# Nanobody design against a Cryobacterium ArsR-family transcriptional regulator

Target: MHADAHGAVTYDIVYLLPAVDVVAELANPVRMKIILALRETEMSANHLADIVDGSPRIVARQLARPSAAGIVAERNHGLRVFYCLANEHVADLAINGVLQAQHAVPTEPDTRPSP

Starting nanobody binder, numbered sequentially along the chain: EVQLQASGGGLVQAGGSLRLSCAASGRTPGLFAMAWFRQAPGKEREFVTAINWLIGYTSYTDSVKGRFTISRDNAKNTVYLEMNSLKPEDTAVYYCATSDRPITVRSVSPGDYDYWGQGTQVTVSS

Predicted structure:
């Protein structure tokens, strides 16, 4: 018996496995750029294509899984369709990934006491 | 800590052009945005334009759209402001600013920015 109080056995399936899926959606440079761009404002497939130096078809393919996962949504603005973030959480993950990578970038030589 | 050096200001006649530079040193500039603000005598500092370092997305205040262009050179840790069709109303001290926080180009409040250059004077005569 692996469960203890209140059904702990199902906890990994309810939260941790879906959380892993969310993180996995960021494991792609094109998708990270798209997520960070959508943090600025909602954007059409054409606008996103320009930002990632790709095509609208590539953008749509890259967003199929994030959209199914509820990370990205489509919004109508009159007759035009725009992508937007469903909420800020995935953008915060992308931001922290960039910040973590920035700590690995070499900085200027250590400061030394000087005359 | 980030140190910002703004330069390129001067006196120019209306309709003229200037190019401002903001060079960052000390460490990598803010990850997500660097902005230009301006302050005319007797007025509060106002947002002019910003650029996102990583994705190159930009924003402009309405009064400069079509006349000013912000750009970046990530290799030099420098942003540029090309100012064309200058008007007397553009006369101000221009400040560049950035933040350690992950701000966007829609961060138009001076309070969103942690590091400021000393400013460069732009004077547009009629």
């Amino acid at each position: 018996m692996h469960a203890d109080a209140h059904g702990a056995v199902t906890y990994d399936i309810v939260y941790l496995l879906p959380a892993v899926d969310v993180v996995a959606e960021l494991a792609n440079p094109v998708r990270m750029k798209i997520i960070l761009a959508l943090r600025e404002t909602e954007m059409s497939a054409n606008h996103l294509a320009d930002i990632v130096d790709g095509s609208p078809r590539i953008v749509a393919r890259q967003l199929a899984r994030p959209s199914a996962a509820g990370i990205v949504a489509e919004r109508n603005h009159g007759l035009r369709v725009f992508y937007c973030l469903a909420n800020e959480h995935v953008a915060d993950l992308a931001i922290n990934g960039v910040l973590q990578a920035q700590h690995a970038v070499p900085t200027e030589p250590d400061t030394r006491p000087s005359p | 800590e980030v140190q910002l050096q703004a330069s390129g200001g001067g006196l120019v006649q209306a309709g003229g052009s200037l190019r401002l530079s903001c060079a960052a040193s000390g460490r990598t500039p803010g990850l997500f945005a660097m902005a230009w603000f301006r302050q005319a005598p007797g007025k509060e500092r106002e947002f002019v334009t910003a650029i996102n370092w990583l994705i190159g997305y930009t924003s402009y205040t309405d009064s400069v759209k079509g006349r000013f262009t912000i750009s970046r050179d990530n290799a030099k840790n420098t942003v540029y402001l090309e100012m064309n069709s200058l008007k007397p109303e553009d006369t101000a001290v221009y400040y560049c600013a950035t933040s350690d926080r992950p701000i966007t180009v829609r961060s138009v409040s001076p309070g969103d920015y942690d590091y400021w250059g000393q400013g460069t004077q732009v004077t547009v005569s009629s």

All structures here are computed, so every effect on binding is a prediction, not a measurement.

## Round 1: L31F and F32Y

Where do L to F at position 31 and F to Y at position 32 leave the binder?

Result: Predicted to fall behind the starting design, which remains the running best. In the binder's CDR1, L31 rests against target V98, L99 and Q102, and F32 against target I95. The variant has no reliable placement. Extra bulk or polarity may disturb this largely hydrophobic helical patch, but neither change is tested alone.

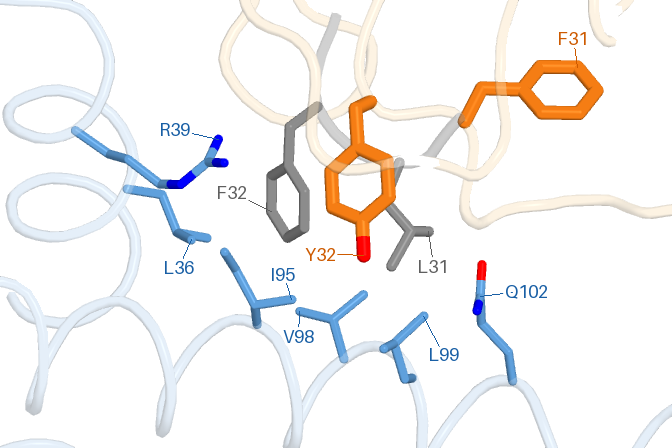
L31F and F32Y near target I95, V98, L99 and Q102, with old side chains gray, new ones orange and target residues blue. In every panel, a dashed line is a polar contact in that particular model; the discussion ignores those that don't recur across predictions.

## Round 2: T28Q and R106Y

Are T to Q at position 28 and R to Y at position 106 worth making?

Result: Probably not; binding is predicted to fall, and both are dropped. Binder T28 in CDR1 only grazes target Q102, while R106 in CDR3 hydrogen-bonds to the target's E40 backbone. Losing that bond may matter, but the variant's position is too uncertain to tell.

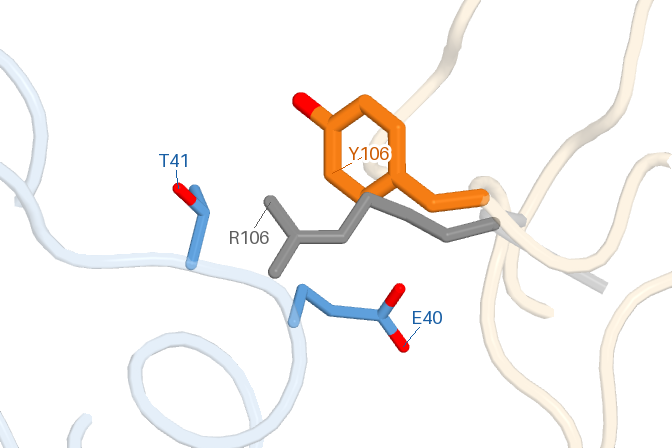
R106Y beside target E40 and T41.

## Round 3: R106K

With R to K at position 106, is binding more or less avid?

Result: About equally avid in the prediction, so R106 stays. The lysine gives up the backbone bond and only brushes target E40 and T41. Elsewhere, the binder's G30 backbone gains a hydrogen bond to target Q102, and binder L31 loses target V98. The arginine's bond thus appears dispensable, at least when a positive charge remains.

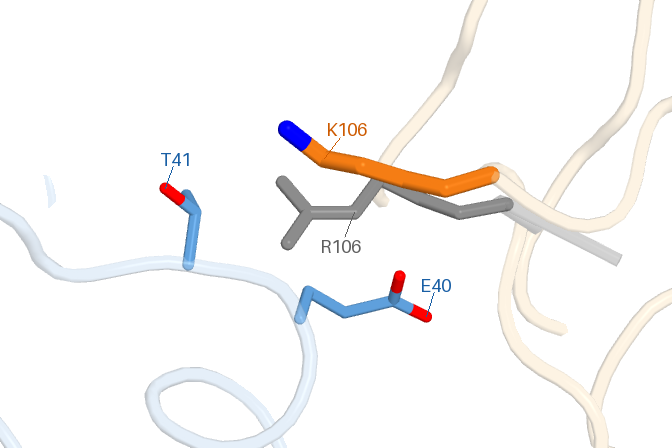
R106K beside target E40 and T41.

## Round 4: N52D and P102T

What is the effect of N to D at position 52 with P to T at position 102?

Result: Negative, as modelled; neither is kept. Binder N52 in CDR2 hydrogen-bonds to target E40. Binder P102 in CDR3 meets target I95 and bonds through its backbone to target R39. No dependable complex emerges for the variant. Aspartate could repel E40, and threonine could loosen the loop.

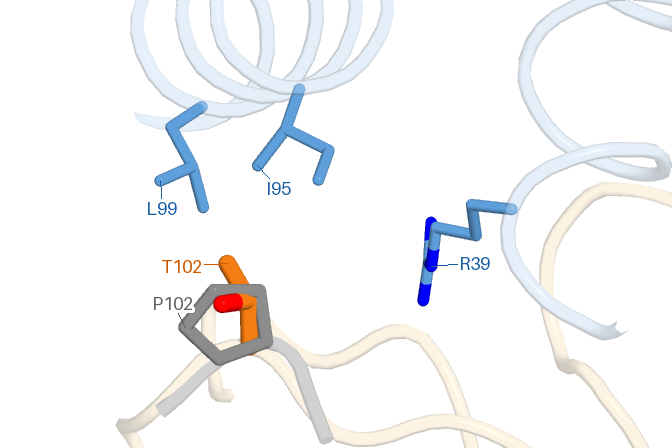
P102T near target R39, I95 and L99.

## Round 5: R106L

How does R to L at position 106 affect the bound state?

Result: It is predicted to be destabilised, and R106 stays. Leucine's side chain cannot hydrogen-bond to the target's E40 backbone, and the binder's placement becomes uncertain. Since lysine also loses that bond yet is tolerated, the likelier need is a positive charge near acidic E40.

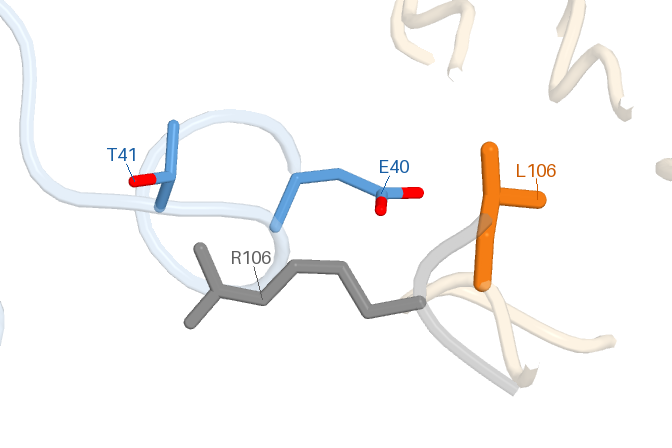
R106L laid onto the earlier pose, beside target E40 and T41.

## Round 6: V105F

Where does V to F at position 105 stand against the running best?

Result: Behind it in predicted binding, so valine stays. Binder V105 in CDR3 lies against target E40 and hydrogen-bonds to it through its own backbone. With phenylalanine, no convincing arrangement is found. The ring may be too large to allow that close approach.

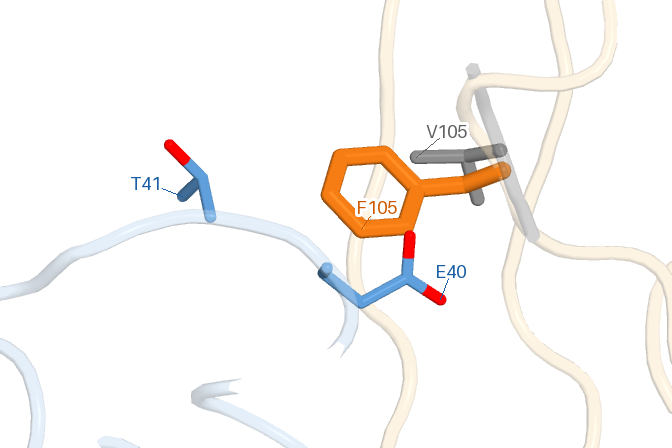
V105F laid onto the earlier pose, beside target E40 and T41.

## Round 7: N52S

Is N to S at position 52 worthwhile?

Result: Probably not; weaker binding is expected, and N52 stays. The asparagine hydrogen-bonds to target E40, whereas the serine variant cannot be placed reliably. Serine may be too short to reach. Together with the aspartate variant, this suggests a need for a neutral donor of asparagine's length.

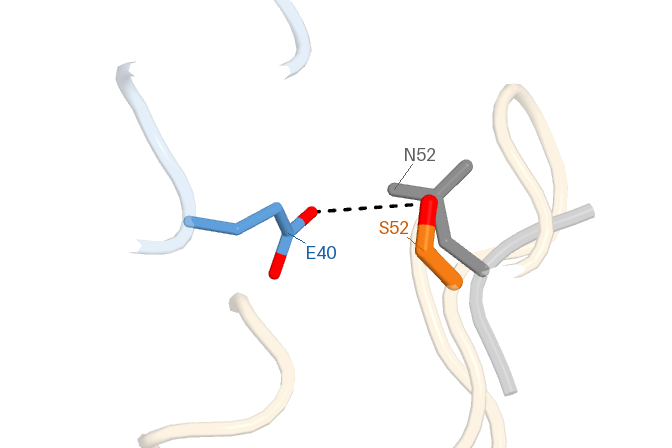
N52S beside target E40.

## Round 8: P102M

Does P to M at position 102 make binding more or less avid?

Result: Less avid, by prediction, so proline stays. Its backbone bond to target R39 and its contact with target I95 give way to an ill-defined complex. Methionine is hydrophobic too, so proline's rigidity may be what counts, which would also fit the threonine variant.

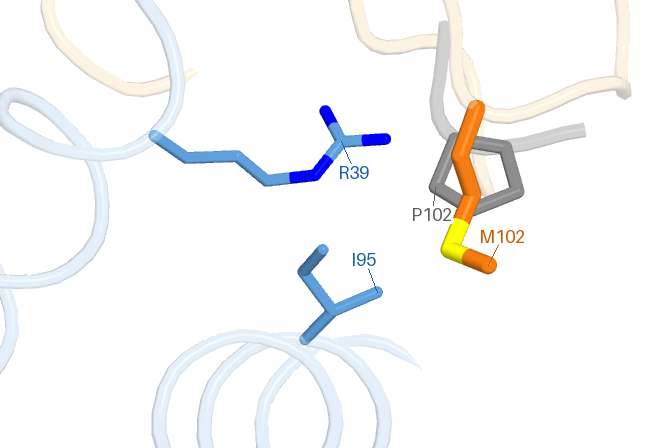
P102M near target R39 and I95.

## Round 9: I55S and I103P

What is the effect of I to S at position 55 with I to P at position 103?

Result: Negative in the prediction; both are discarded. Binder I55 in CDR2 nestles against target A37 and I51, while binder I103 in CDR3 just skims target R39. The variant's contacts are unresolved. Serine offers little hydrophobic surface and proline could bend CDR3, so either may be responsible.

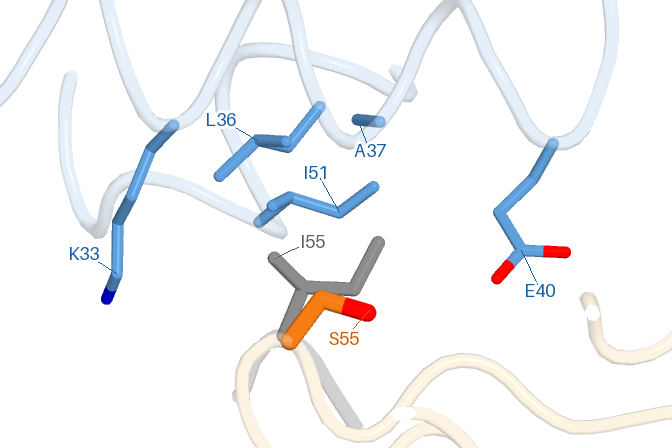
I55S laid onto the earlier pose, near target K33, L36, A37, E40 and I51.

## Round 10: L31M and V105T

How do L to M at position 31 and V to T at position 105 affect the bound state?

Result: It is predicted to be stabilised, and both enter the running best. Binder T105 keeps valine's contact and backbone bond with target E40 and adds a side-chain hydrogen bond to it. Binder M31 makes no consistent contact, losing target V98, L99 and Q102, but binder P29 now meets target H103 and the G30 backbone bonds to target Q102. A hydroxyl on a valine-sized residue plausibly suits E40, though the credit cannot be divided.

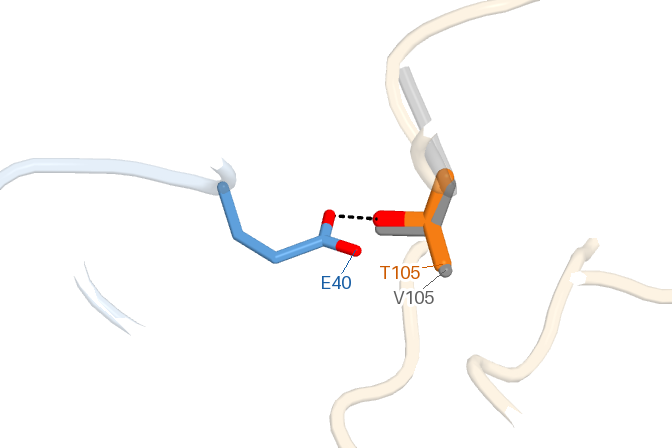
V105T beside target E40.

## Round 11: M31P and T104K

Where do M to P at position 31 and T to K at position 104 leave the binder?

Result: Ahead of the running best in predicted binding, so both carry forward. Binder P31 restores contact with target V98 and L99. In CDR3, T104 lies against target R39 and E40; K104 keeps R39 and forms a salt bridge with target E88. The binder's P29 and G30 contacts from round 10 disappear, as does one between binder F32 and target V98. The salt bridge, the proline's fit or both may outweigh those losses.

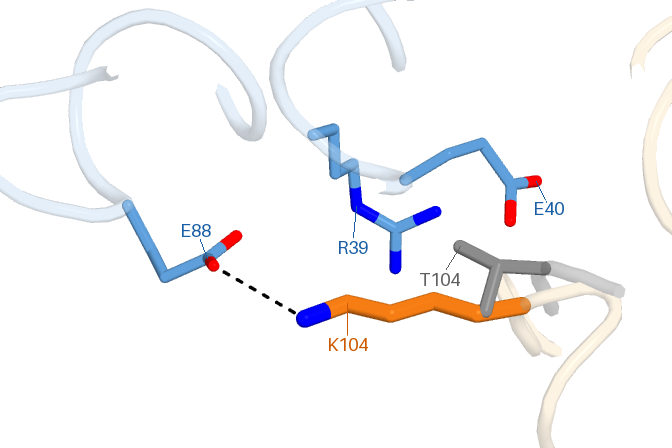
T104K near target R39, E40 and E88.

## Round 12: P29F and I55E

Are P to F at position 29 and I to E at position 55 worth making?

Result: Probably not; a large fall in binding is predicted, and both are dropped. Binder P29 in CDR1 hardly reaches target Q102, while I55 now sits against target K33, L36 and A37. The variant has no trustworthy placement. Glutamate may be costly on this largely nonpolar surface near target E40, despite K33, although losing proline could also contribute.

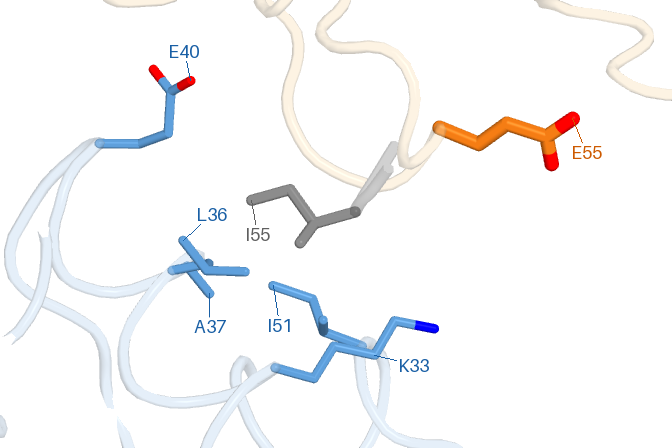
I55E laid onto the earlier pose, near target K33, L36, A37, E40 and I51.

## Round 13: Y57W

With Y to W at position 57, is binding more or less avid?

Result: Less avid, as computed, so tyrosine stays. Binder Y57 in CDR2 covers target E40, T41, M43 and H47. Tryptophan keeps E40, T41 and M43 but trades H47 for target I51. The contacts alone do not explain the decline.

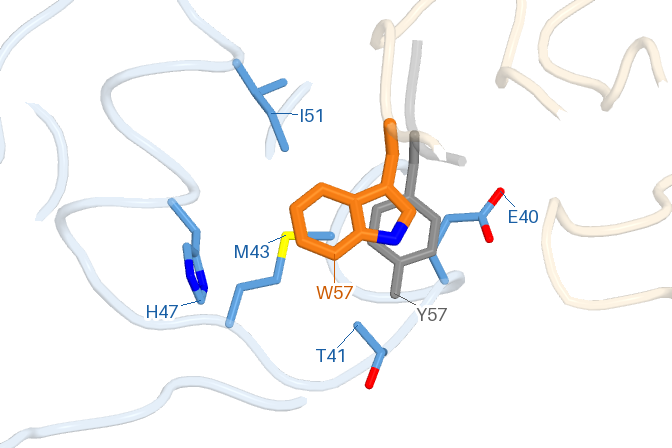
Y57W among target E40, T41, M43, H47 and I51.

## Round 14: G30L

What does G to L at position 30 do to binding?

Result: Positive, as predicted here; the variant becomes the running best. In CDR1, glycine scarcely meets target Q102, whereas leucine leans against it. The binder shifts: its T28 backbone bonds to target Q102, P31 reaches target I95, and L54 meets target V98, while F32 loses target L99. The added side chain seems to reseat the binder along this helix.

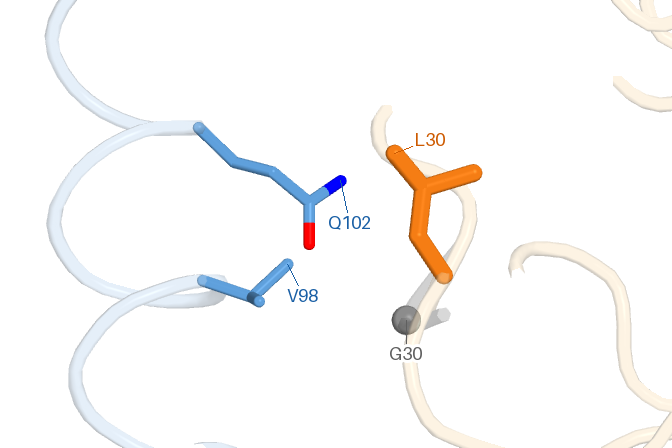
G30L near target V98 and Q102, with the old binder laid onto the new pose.

## Round 15: P29R

How does P to R at position 29 affect the bound state?

Result: It is predicted to be destabilised, so P29 stays. Proline grazes target Q102, and arginine only grazes Q102 and H103. The binder shifts again, its F32 gaining target L99 and its P102 gaining target I95. However, binder T28 and L30 lose target Q102, and P31 loses I95. Proline may help by shaping CDR1, consistent with round 12.

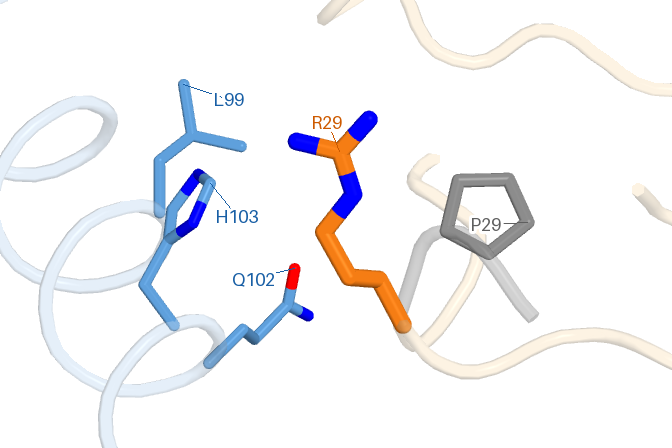
P29R near target L99, Q102 and H103, with the old binder laid onto the new pose.

## The final design

The best design overall comes from round 14 and differs from the start by G30L, L31P, T104K and V105T. It is predicted to bind far better, with moderate confidence in the modelled interface.

Final binder: EVQLQASGGGLVQAGGSLRLSCAASGRTPLPFAMAWFRQAPGKEREFVTAINWLIGYTSYTDSVKGRFTISRDNAKNTVYLEMNSLKPEDTAVYYCATSDRPIKTRSVSPGDYDYWGQGTQVTVSS

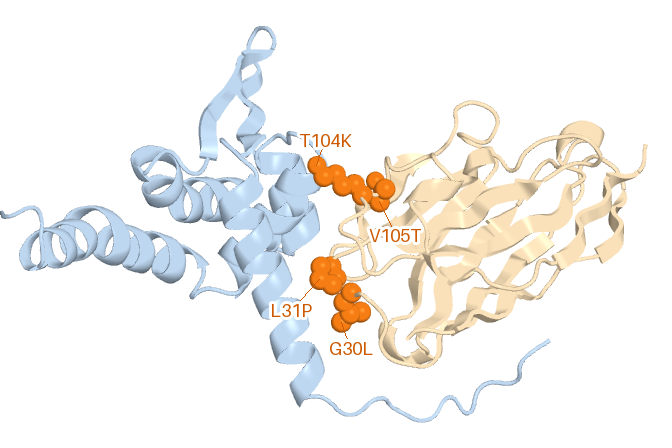
The whole final complex, target pale blue and binder pale orange, with side chains that differ from the start as orange spheres.

## What does this target want from a binder?

Around target E40, the predictions favor hydrogen-bond donors: binder N52 and a compact T105, with R or K nearby at 106. They favor binder P102, whose backbone bonds to target R39, and K104, which reaches target E88 despite lying near R39's like charge.

Along the target helix bearing I95, V98, L99 and Q102, they favor nonpolar side chains at binder L30, P31, F32 and L54. Hydrogen bonds from binder R27 and T28 to Q102 complete that edge, and P29 probably shapes the loop. Binder I55 covers target L36 and A37, and Y57 spans target E40, T41, M43 and H47.

The predictions argue against replacing binder N52 or the prolines at 29 and 102, against larger rings at 57 and 105, and against uncharged hydrophobic residues at 106. Polar residues at 55 and the F31/Y32 pair also look unfavorable, though that evidence comes only from paired changes.